Mutating a nanobody against a Streptomyces peptidoglycan binding-like domain

The target is a peptidoglycan binding-like domain-containing protein from Streptomyces.

Target sequence: MTYRSHLAAVLTTVALVGGTLATAGPAQAAPNVPNISKGSGNRAGVLCVQRGVNNWAQRTGQGRPLVEDKLFGSKTEAWVKKFQRASRLSVDGIVGKNTGNSILDNLTNDGTWRSACYGYIPSTRR

Starting nanobody, numbered sequentially rather than by an antibody scheme: QVQLQESGGGLVQAGGSLRLSCAASGNTSNLDLMGWYRQAPGKEREFVAAINLGGNTEYADSVKGRFTISRDNAKNTVYLQMNSLKPEDTAVYYCASILLDYWGQGTQVTVSS

Predicted starting complex, target first:
Amino acid sequence: MTYRSHLAAVLTTVALVGGTLATAGPAQAAPNVPNISKGSGNRAGVLCVQRGVNNWAQRTGQGRPLVEDKLFGSKTEAWVKKFQRASRLSVDGIVGKNTGNSILDNLTNDGTWRSACYGYIPSTRR
Amino acid sequence: QVQLQESGGGLVQAGGSLRLSCAASGNTSNLDLMGWYRQAPGKEREFVAAINLGGNTEYADSVKGRFTISRDNAKNTVYLQMNSLKPEDTAVYYCASILLDYWGQGTQVTVSS
């Protein structure tokens, strides 16, 4: 997972104990990714959004409606709104941290897409 | 800059097998999620398979059980073993660095009945 080496780890220096520096390794901090919405230049993030929405749509019987083309256009925005409504999120077509959490939850958890997408999606996930 | 070069395409009878290779060259140090897409005439490009740096894989439903993606990180090469080929598998197959938007030029696979 060397790609995530560019994400600054949040160092928490909580426990210094007697003469020997014992640095608790930092918990992986959530990446500070800006919101993703129509016209976004974050092409990797847009792909991840499109795939997460498609996975949700497929699981719920709606097929895979989005072309995974890395272009956040009107169709992607419309389906993000459908996704947000189904997920009880603010229906604004904007992928912020809360929508990003739900997107990551709809990527496969076998390590293939979710781990690769983690650094491109706004989220509070660890 | 990364260049991806596919090889191994060709004409094969239904039920046959092919193995595609994708060699990466250039600044390859950060290639993680790699994969194969395909595009049949008149259709949109579709996902086939992906593999991350750790070796985790994912497949489109239409190819599960027939295709196997693998990688050799020392050679910067990704492979697609395609077994039990069907005429519906006929397409141009593209290797990609999926998130970083690097693509090969494609290799033609034609499956005759």

All structures and effects on binding here are computed estimates that have not been tested by experiment.

Problem: N52, in the binder's CDR2, hydrogen-bonds to the backbone of target G111. Is N52Y an upgrade over the starting design, the first incumbent?

Solution: No, it is predicted to be a large downgrade, and the incumbent stays. The candidate has no reliable modelled position on the target. A bulky ring may not fit where the small amide approaches the target's backbone.

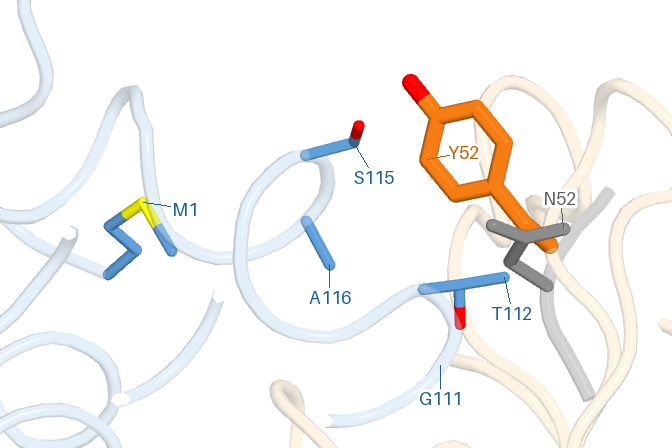
N52Y near target G111, T112, S115 and A116, with the old side chain in gray, the new one in orange and target residues in blue. Only one of the repeated predictions is pictured each time, with dashes for its possible hydrogen bonds; some don't hold up in repeat predictions, and the text doesn't count them.

Problem: N30, in the binder's CDR1, makes no consistent contact with the target. Does N30P sacrifice binding strength?

Solution: No, predicted strength improves, and this candidate becomes the incumbent. Proline makes no consistent contact either, so the interface does not explain the gain.

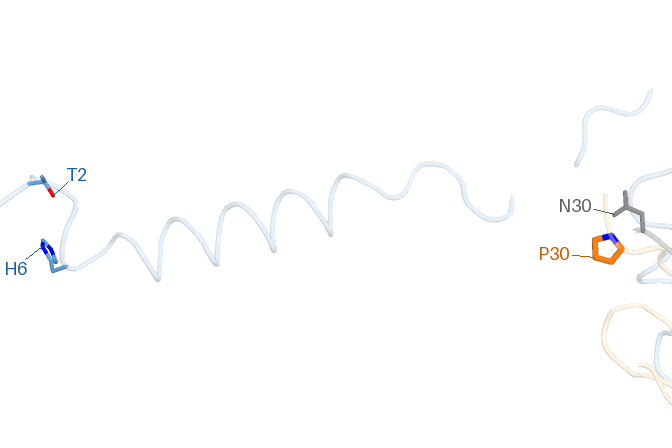
N30P, shown with target T2 and H6.

Problem: In the binder's CDR2, T57 grazes target D110 and T112, while E58 forms a salt bridge with target R51. A quick check on T57A with E58D: gain, loss, or wash?

Solution: A predicted gain, and both mutations are carried forward. The backbone of A57 hydrogen-bonds to target T112. D58 keeps the salt bridge, rests against target T112 and W113, and hydrogen-bonds to that tryptophan, although it lies near the like charge of target D110. Binder F47 and A50 now meet W113 too, and the backbone of binder N56 bonds to T112. In exchange, binder N52 loses its bond to target G111, and binder L99 and L100 lose their packing against target W113 and Y120, respectively. The shorter side chains may let CDR2 settle closer, but neither mutation can be credited alone.

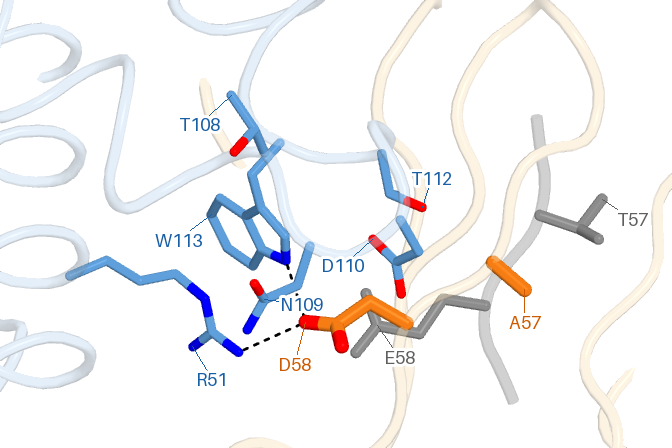
E58D and T57A beside target R51, D110, T112 and W113.

Problem: L33, in the binder's CDR1, sits against T112, W113 and A116 on a target helix. Is this binder improved by L33E?

Solution: It appears not; predicted binding worsens sharply, and no trustworthy complex emerges. Glutamate probably suffers from placing a charge against a largely nonpolar patch, where it would shed water without gaining a partner.

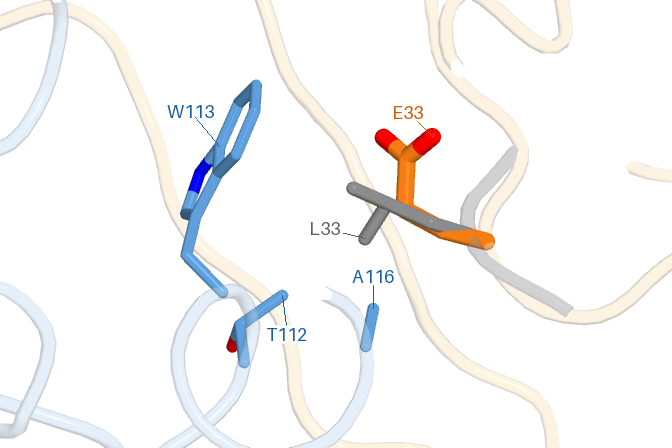
L33E overlaid on the incumbent's pose, beside target T112, W113 and A116.

Problem: The next candidate swaps binder L33, which contacts target T112, W113 and A116, for its isomer. Does L33I hurt or help binding?

Solution: It hurts badly in the prediction, leaving the binder's placement uncertain. Isoleucine is similarly hydrophobic but branches nearer the backbone, which suggests that shape matters here as well as greasiness.

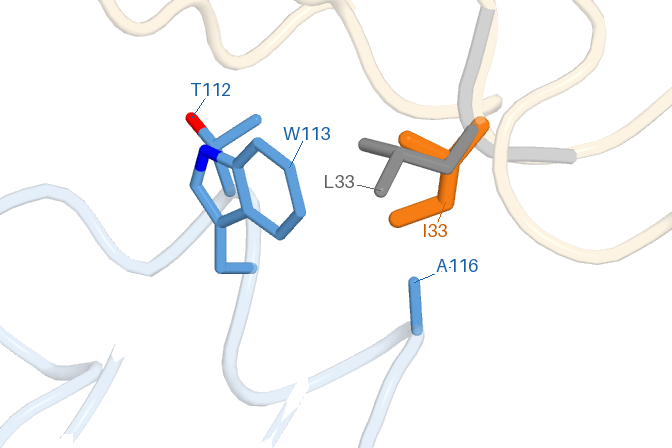
L33I overlaid on the incumbent's pose, with target T112, W113 and A116.

Problem: Binder L33 lies against target T112, W113 and A116, and binder D58 engages target R51, T112 and W113. Can you tell whether L33Y with D58Y improves affinity?

Solution: Predicted affinity drops steeply, with no dependable docking. The rings may crowd the area around target W113, and tyrosine cannot replace the salt bridge. Each mutation's share is unknown.

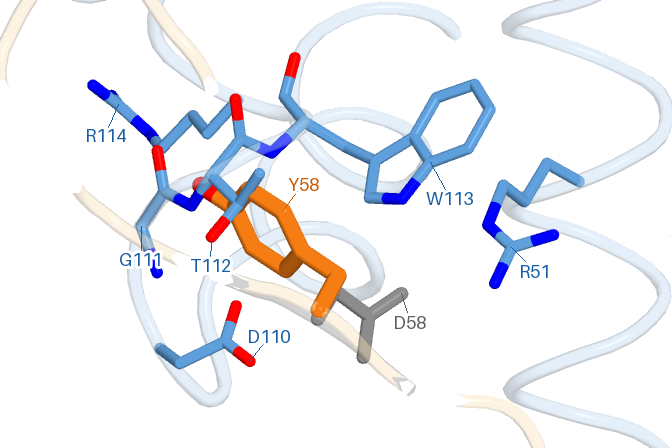
D58Y overlaid on the incumbent's pose, near target R51, D110, T112 and W113.

Problem: D101, in the binder's CDR3, forms salt bridges with target R43 and K70 and also leans on that lysine. Is D101E an upgrade over the incumbent?

Solution: No, it is a predicted downgrade, so aspartate stays. Glutamate keeps the salt bridges and lies against both target residues, so the contacts do not explain the decline. The longer, more flexible side chain may cost more to hold in place.

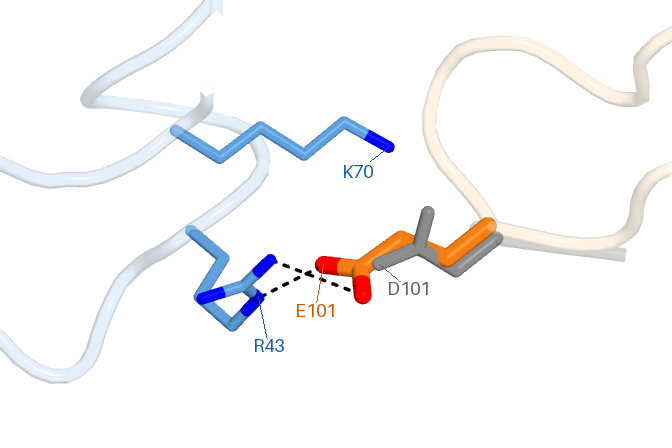
D101E with target R43 and K70.

Problem: In the binder's CDR3, L99 nestles against target A44, L47, C48, A116 and Y120, while L100 only brushes Y120. Binder L53, in CDR2, has no regular partner. Does combining L53I, L99M and L100E sacrifice binding strength?

Solution: No, computed strength improves, and all three mutations enter the incumbent. M99 gives up target L47, keeps the other partners and reaches target W113 and C117. I53 still has no regular partner, E100 still only brushes Y120, and binder N52 loses a hydrogen bond to the backbone of target T112. Flexible methionine plausibly fits the hydrophobic surface between the target's helices better, though no candidate isolates it.

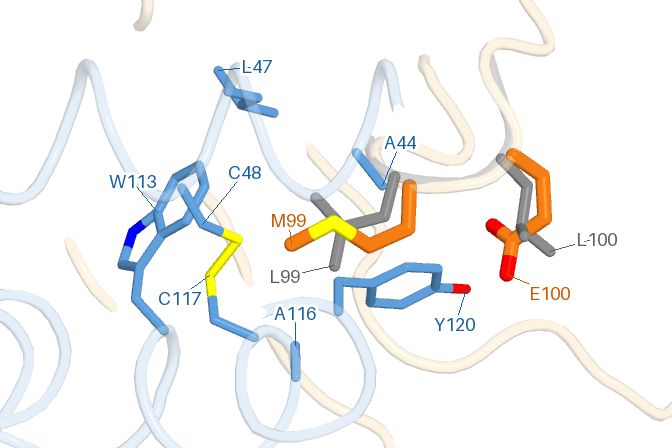
L99M and L100E with target A44, L47, C48, W113, A116, C117 and Y120.

Problem: Binder D58 pairs with target R51 and contacts target T112 and W113, while binder D101 pairs with target R43 and K70. D58T with D101Y: gain, loss, or wash?

Solution: A large predicted loss, without a credible bound arrangement. Removing both acids leaves these basic target residues without their charged partners, a likely cause that cannot be assigned to either mutation alone.

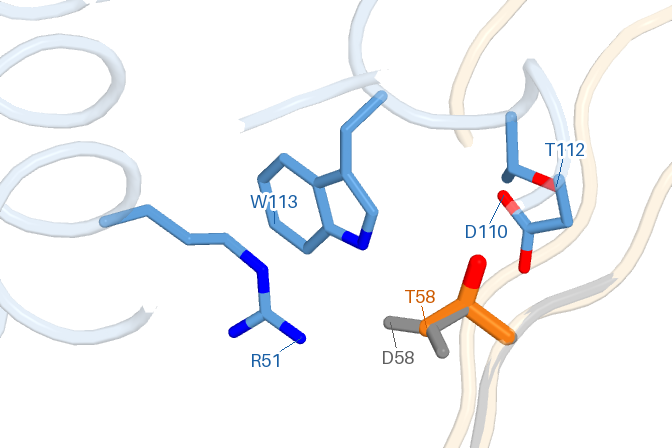
D58T overlaid on the incumbent's pose, near target R51, D110, T112 and W113.

Problem: Binder L33 still rests on target T112, W113 and A116. Is this binder improved by L33T?

Solution: It appears not; modelled binding is far worse, and the complex is poorly defined. Threonine is smaller and more polar than leucine and branches early like isoleucine, so it probably covers this patch badly.

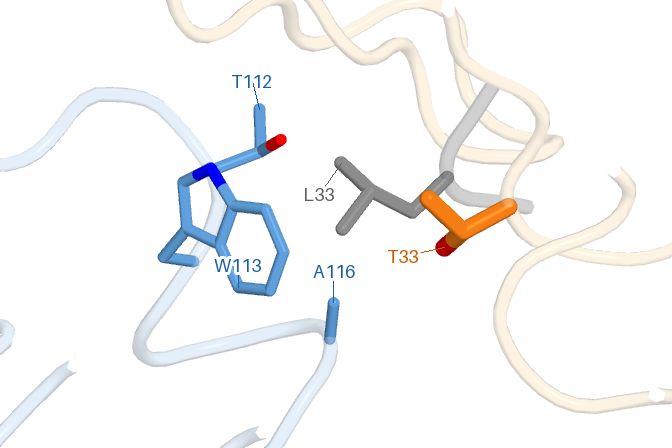
L33T beside target T112, W113 and A116.

Problem: In the incumbent's CDR2, N52 hydrogen-bonds to target S115, the A57 backbone bonds to target T112, and D58 engages target R51, T112 and W113. Do N52S, A57L and D58Y together hurt or help?

Solution: They are predicted to hurt greatly, and the binder finds no convincing placement. Losing the aspartate is a reasonable suspect, as in the earlier candidate with D58Y, but the other mutations may contribute.

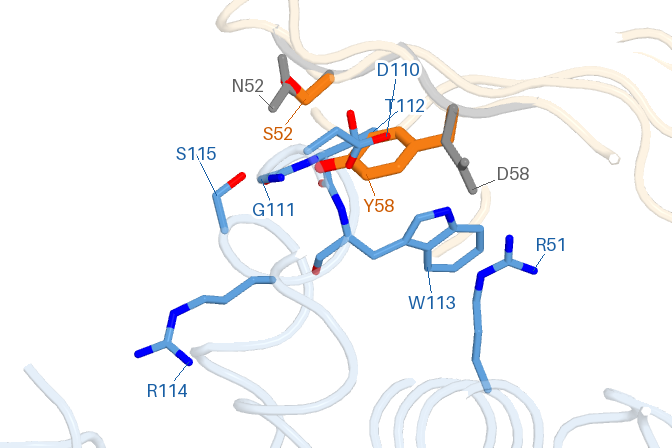
D58Y and N52S overlaid on the incumbent's pose, near target R51, T112, W113 and S115.

Problem: N56, in the binder's CDR2, hydrogen-bonds to the backbone of target D110. It also rests on target T112 and bonds to it through its own backbone. Could you say whether N56A improves affinity?

Solution: Expected affinity is about steady, and the incumbent keeps N56. Alanine retains only the backbone bond to T112. The asparagine side chain therefore seems to add little, perhaps because its hydrogen bond merely replaces one to water.

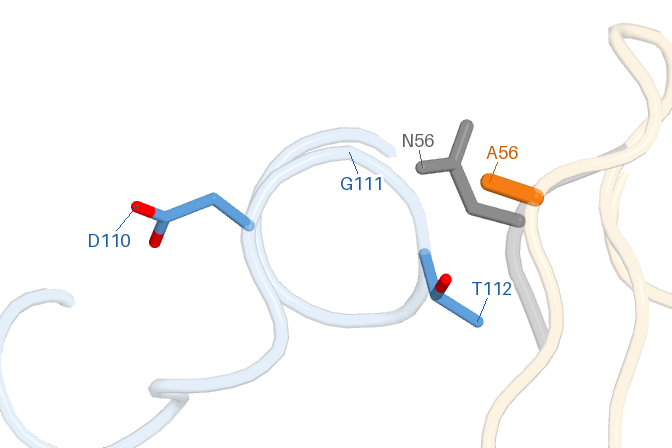
N56A beside target D110, G111 and T112.

Problem: Binder N56 contacts target D110 and T112, and binder M99 lies among target A44, C48, W113, A116, C117 and Y120. Is N56Y with M99Y an upgrade over the incumbent?

Solution: No, it is a severe predicted downgrade, with no reliable structure for the complex. A rigid ring may not fit where methionine can bend, although the tyrosine at 56 could also be responsible.

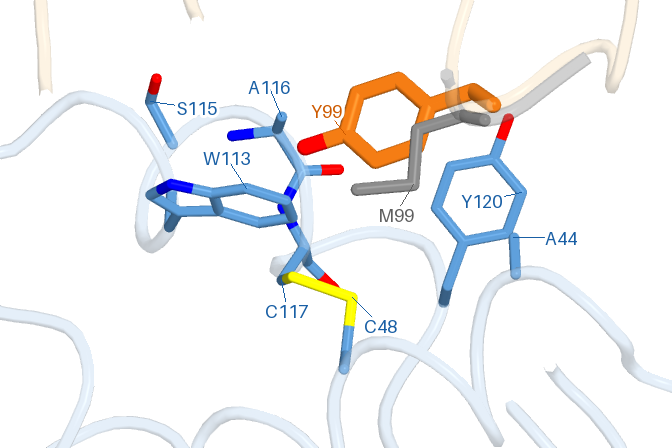
M99Y overlaid on the incumbent's pose, among target A44, C48, W113, A116, C117 and Y120.

Problem: Binder L33 contacts target T112, W113 and A116, and binder A50, in CDR2, touches the same tryptophan. Does L33H with A50N sacrifice binding strength?

Solution: Yes, much of the predicted strength is sacrificed, and the binding mode becomes uncertain. Both mutations bring polar groups to nonpolar contacts around target W113, so either or both may disrupt that packing.

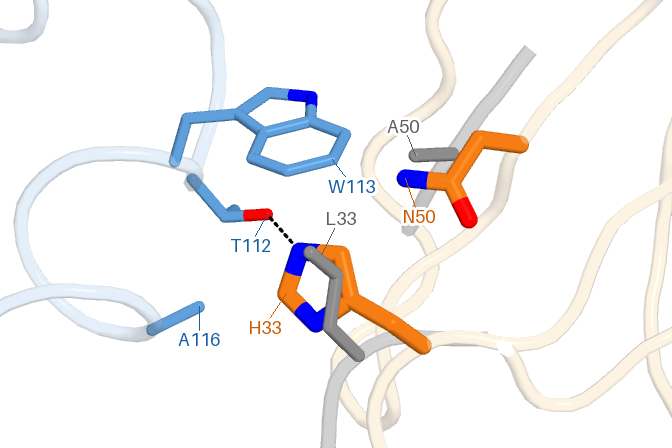
L33H and A50N with target T112, W113 and A116.

Problem: Binder D58 forms a salt bridge with target R51, lies against target T112 and W113, and hydrogen-bonds to the latter. A quick check on D58G: gain, loss, or wash?

Solution: A heavy predicted loss. Glycine only grazes target T112, and the other interactions disappear. This single mutation supports the inference that the aspartate is an anchor, though glycine may also loosen the backbone.

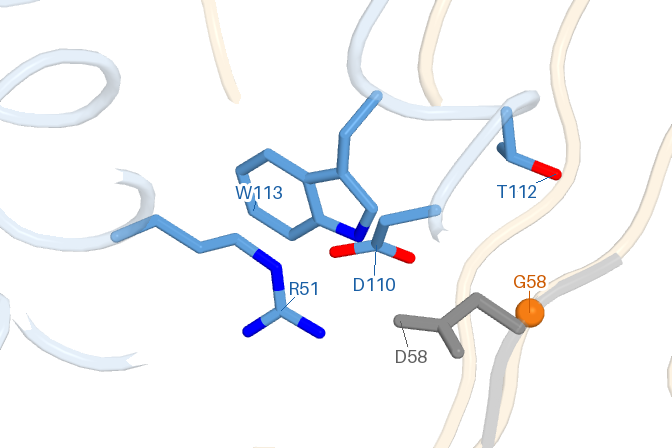
D58G near target R51, D110, T112 and W113.

Problem: Binder M99 reaches target A44, C48, W113, A116, C117 and Y120. Is this binder improved by M99V?

Solution: It appears not; computed binding worsens greatly. Valine keeps contact only with target Y120. Though hydrophobic, it seems too short to span the surface that leucine and methionine both reach.

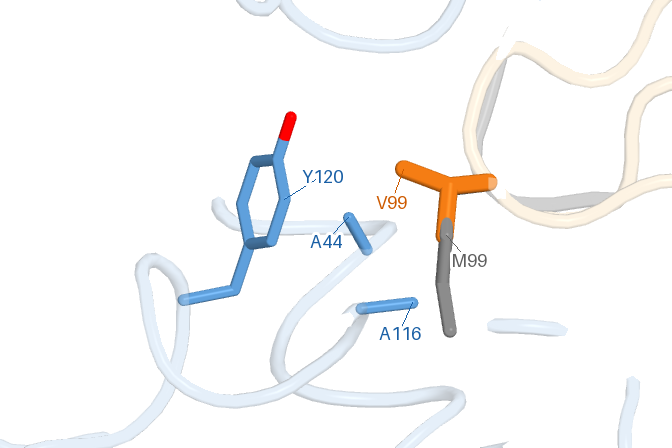
M99V with target A44, A116 and Y120, the incumbent overlaid on the candidate's pose.

Problem: Binder D32, in CDR1, skims target A116. In CDR2, A50 touches target W113, and I51 has no consistent target contact. Do D32N, A50L and I51A together hurt or help?

Solution: They hurt severely in the prediction. N32 rests on target A116 and hydrogen-bonds to its backbone, and L50 still meets target W113, but the binder shifts. Its framework residue F47 loses target R51 and W113, and its N56 loses the backbone bond to target T112. The larger L50 may push the surfaces out of register, or A51 may weaken the support beneath CDR2. New local contacts evidently need not mean a better interface.

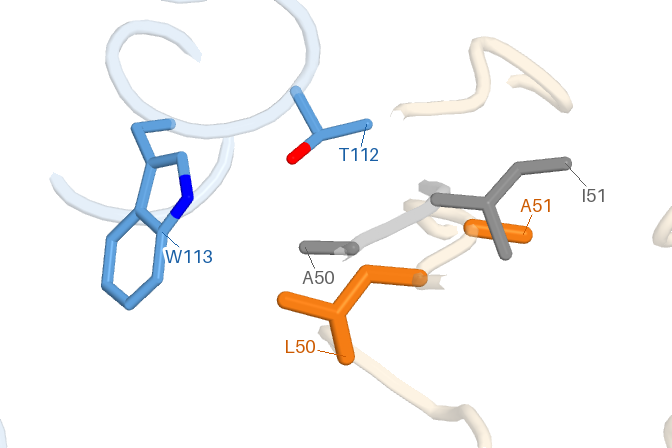
A50L and I51A with target T112 and W113.

Problem: Binder P30, in CDR1, makes no consistent contact with the target. Can you tell whether P30N, which restores the starting residue, improves affinity?

Solution: Yes, predicted affinity improves, and this candidate becomes the incumbent. N30 has no consistent contact either, and binder L33 stops touching target T112, so the contacts offer no explanation. Since the opposite mutation is favored in the starting design, the effect may depend on the surrounding sequence or reflect variability in the predictions.

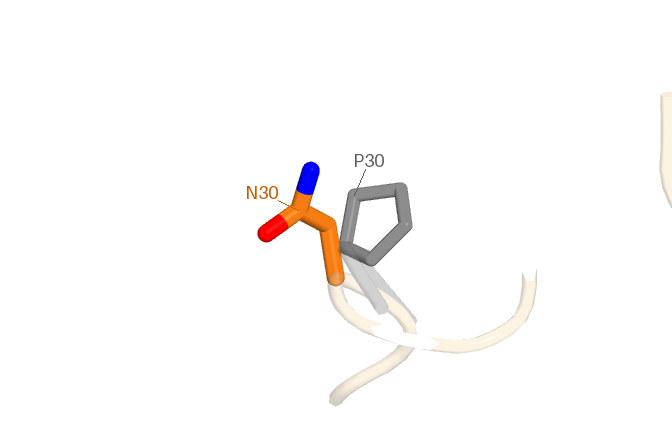
P30N, with no target residue close enough to be drawn.

Problem: Binder L33 now sits against target W113 and A116. Is L33P an upgrade over the incumbent?

Solution: No, it is a major predicted downgrade, and no well-defined complex results. Proline lacks leucine's reach and restricts the backbone, probably spoiling the fit against the target helix.

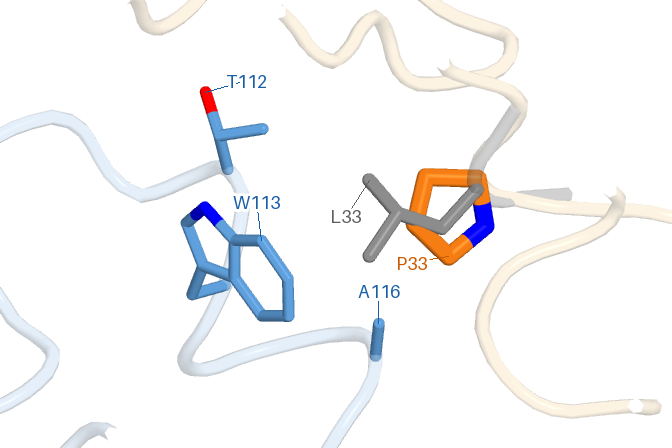
L33P overlaid on the incumbent's pose, beside target T112, W113 and A116.

The best design overall is the incumbent produced by P30N. It differs from the start by L53I, T57A, E58D, L99M and L100E, has a confidently modelled interface, and is predicted to bind far better than the starting nanobody.

Final sequence: QVQLQESGGGLVQAGGSLRLSCAASGNTSNLDLMGWYRQAPGKEREFVAAINIGGNADYADSVKGRFTISRDNAKNTVYLQMNSLKPEDTAVYYCASIMEDYWGQGTQVTVSS

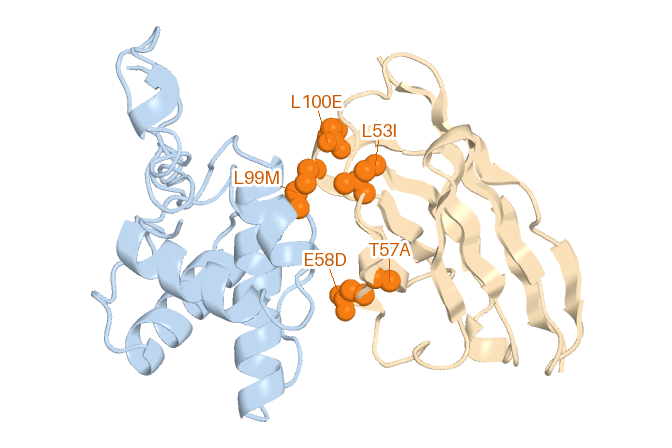
The whole final complex, with the target in pale blue, the binder in pale orange and side chains that differ from the start as orange spheres.

The predictions favor a binder that surrounds target W113 with well-fitted nonpolar side chains, here L33, F47, A50, I98 and M99. Binder position 33 prefers leucine to every replacement tried, even isoleucine. Position 99 suits a long, flexible hydrophobic residue that also reaches target A44, C48, A116 and Y120. Alanine looks safest at 50, although larger residues are tested there only alongside other mutations.

Around that core, the predictions favor short acids: binder D58 for target R51 and W113, and binder D101 for target R43 and K70. Backbone hydrogen bonds join binder positions 56 and 57 to target T112, and binder I98 to target K70. The binder's framework adds contacts from E44 to target V67 and from D61 to target Q58, whose importance is untested. The side chain at binder position 56 appears dispensable, and position 30 shows no consistent preference. The changes to avoid, on these predictions, are replacing L33, removing the acid at 58, lengthening the one at 101, and shortening residue 99 to valine, and probably also adding bulky rings or new polar groups to the packing around target W113.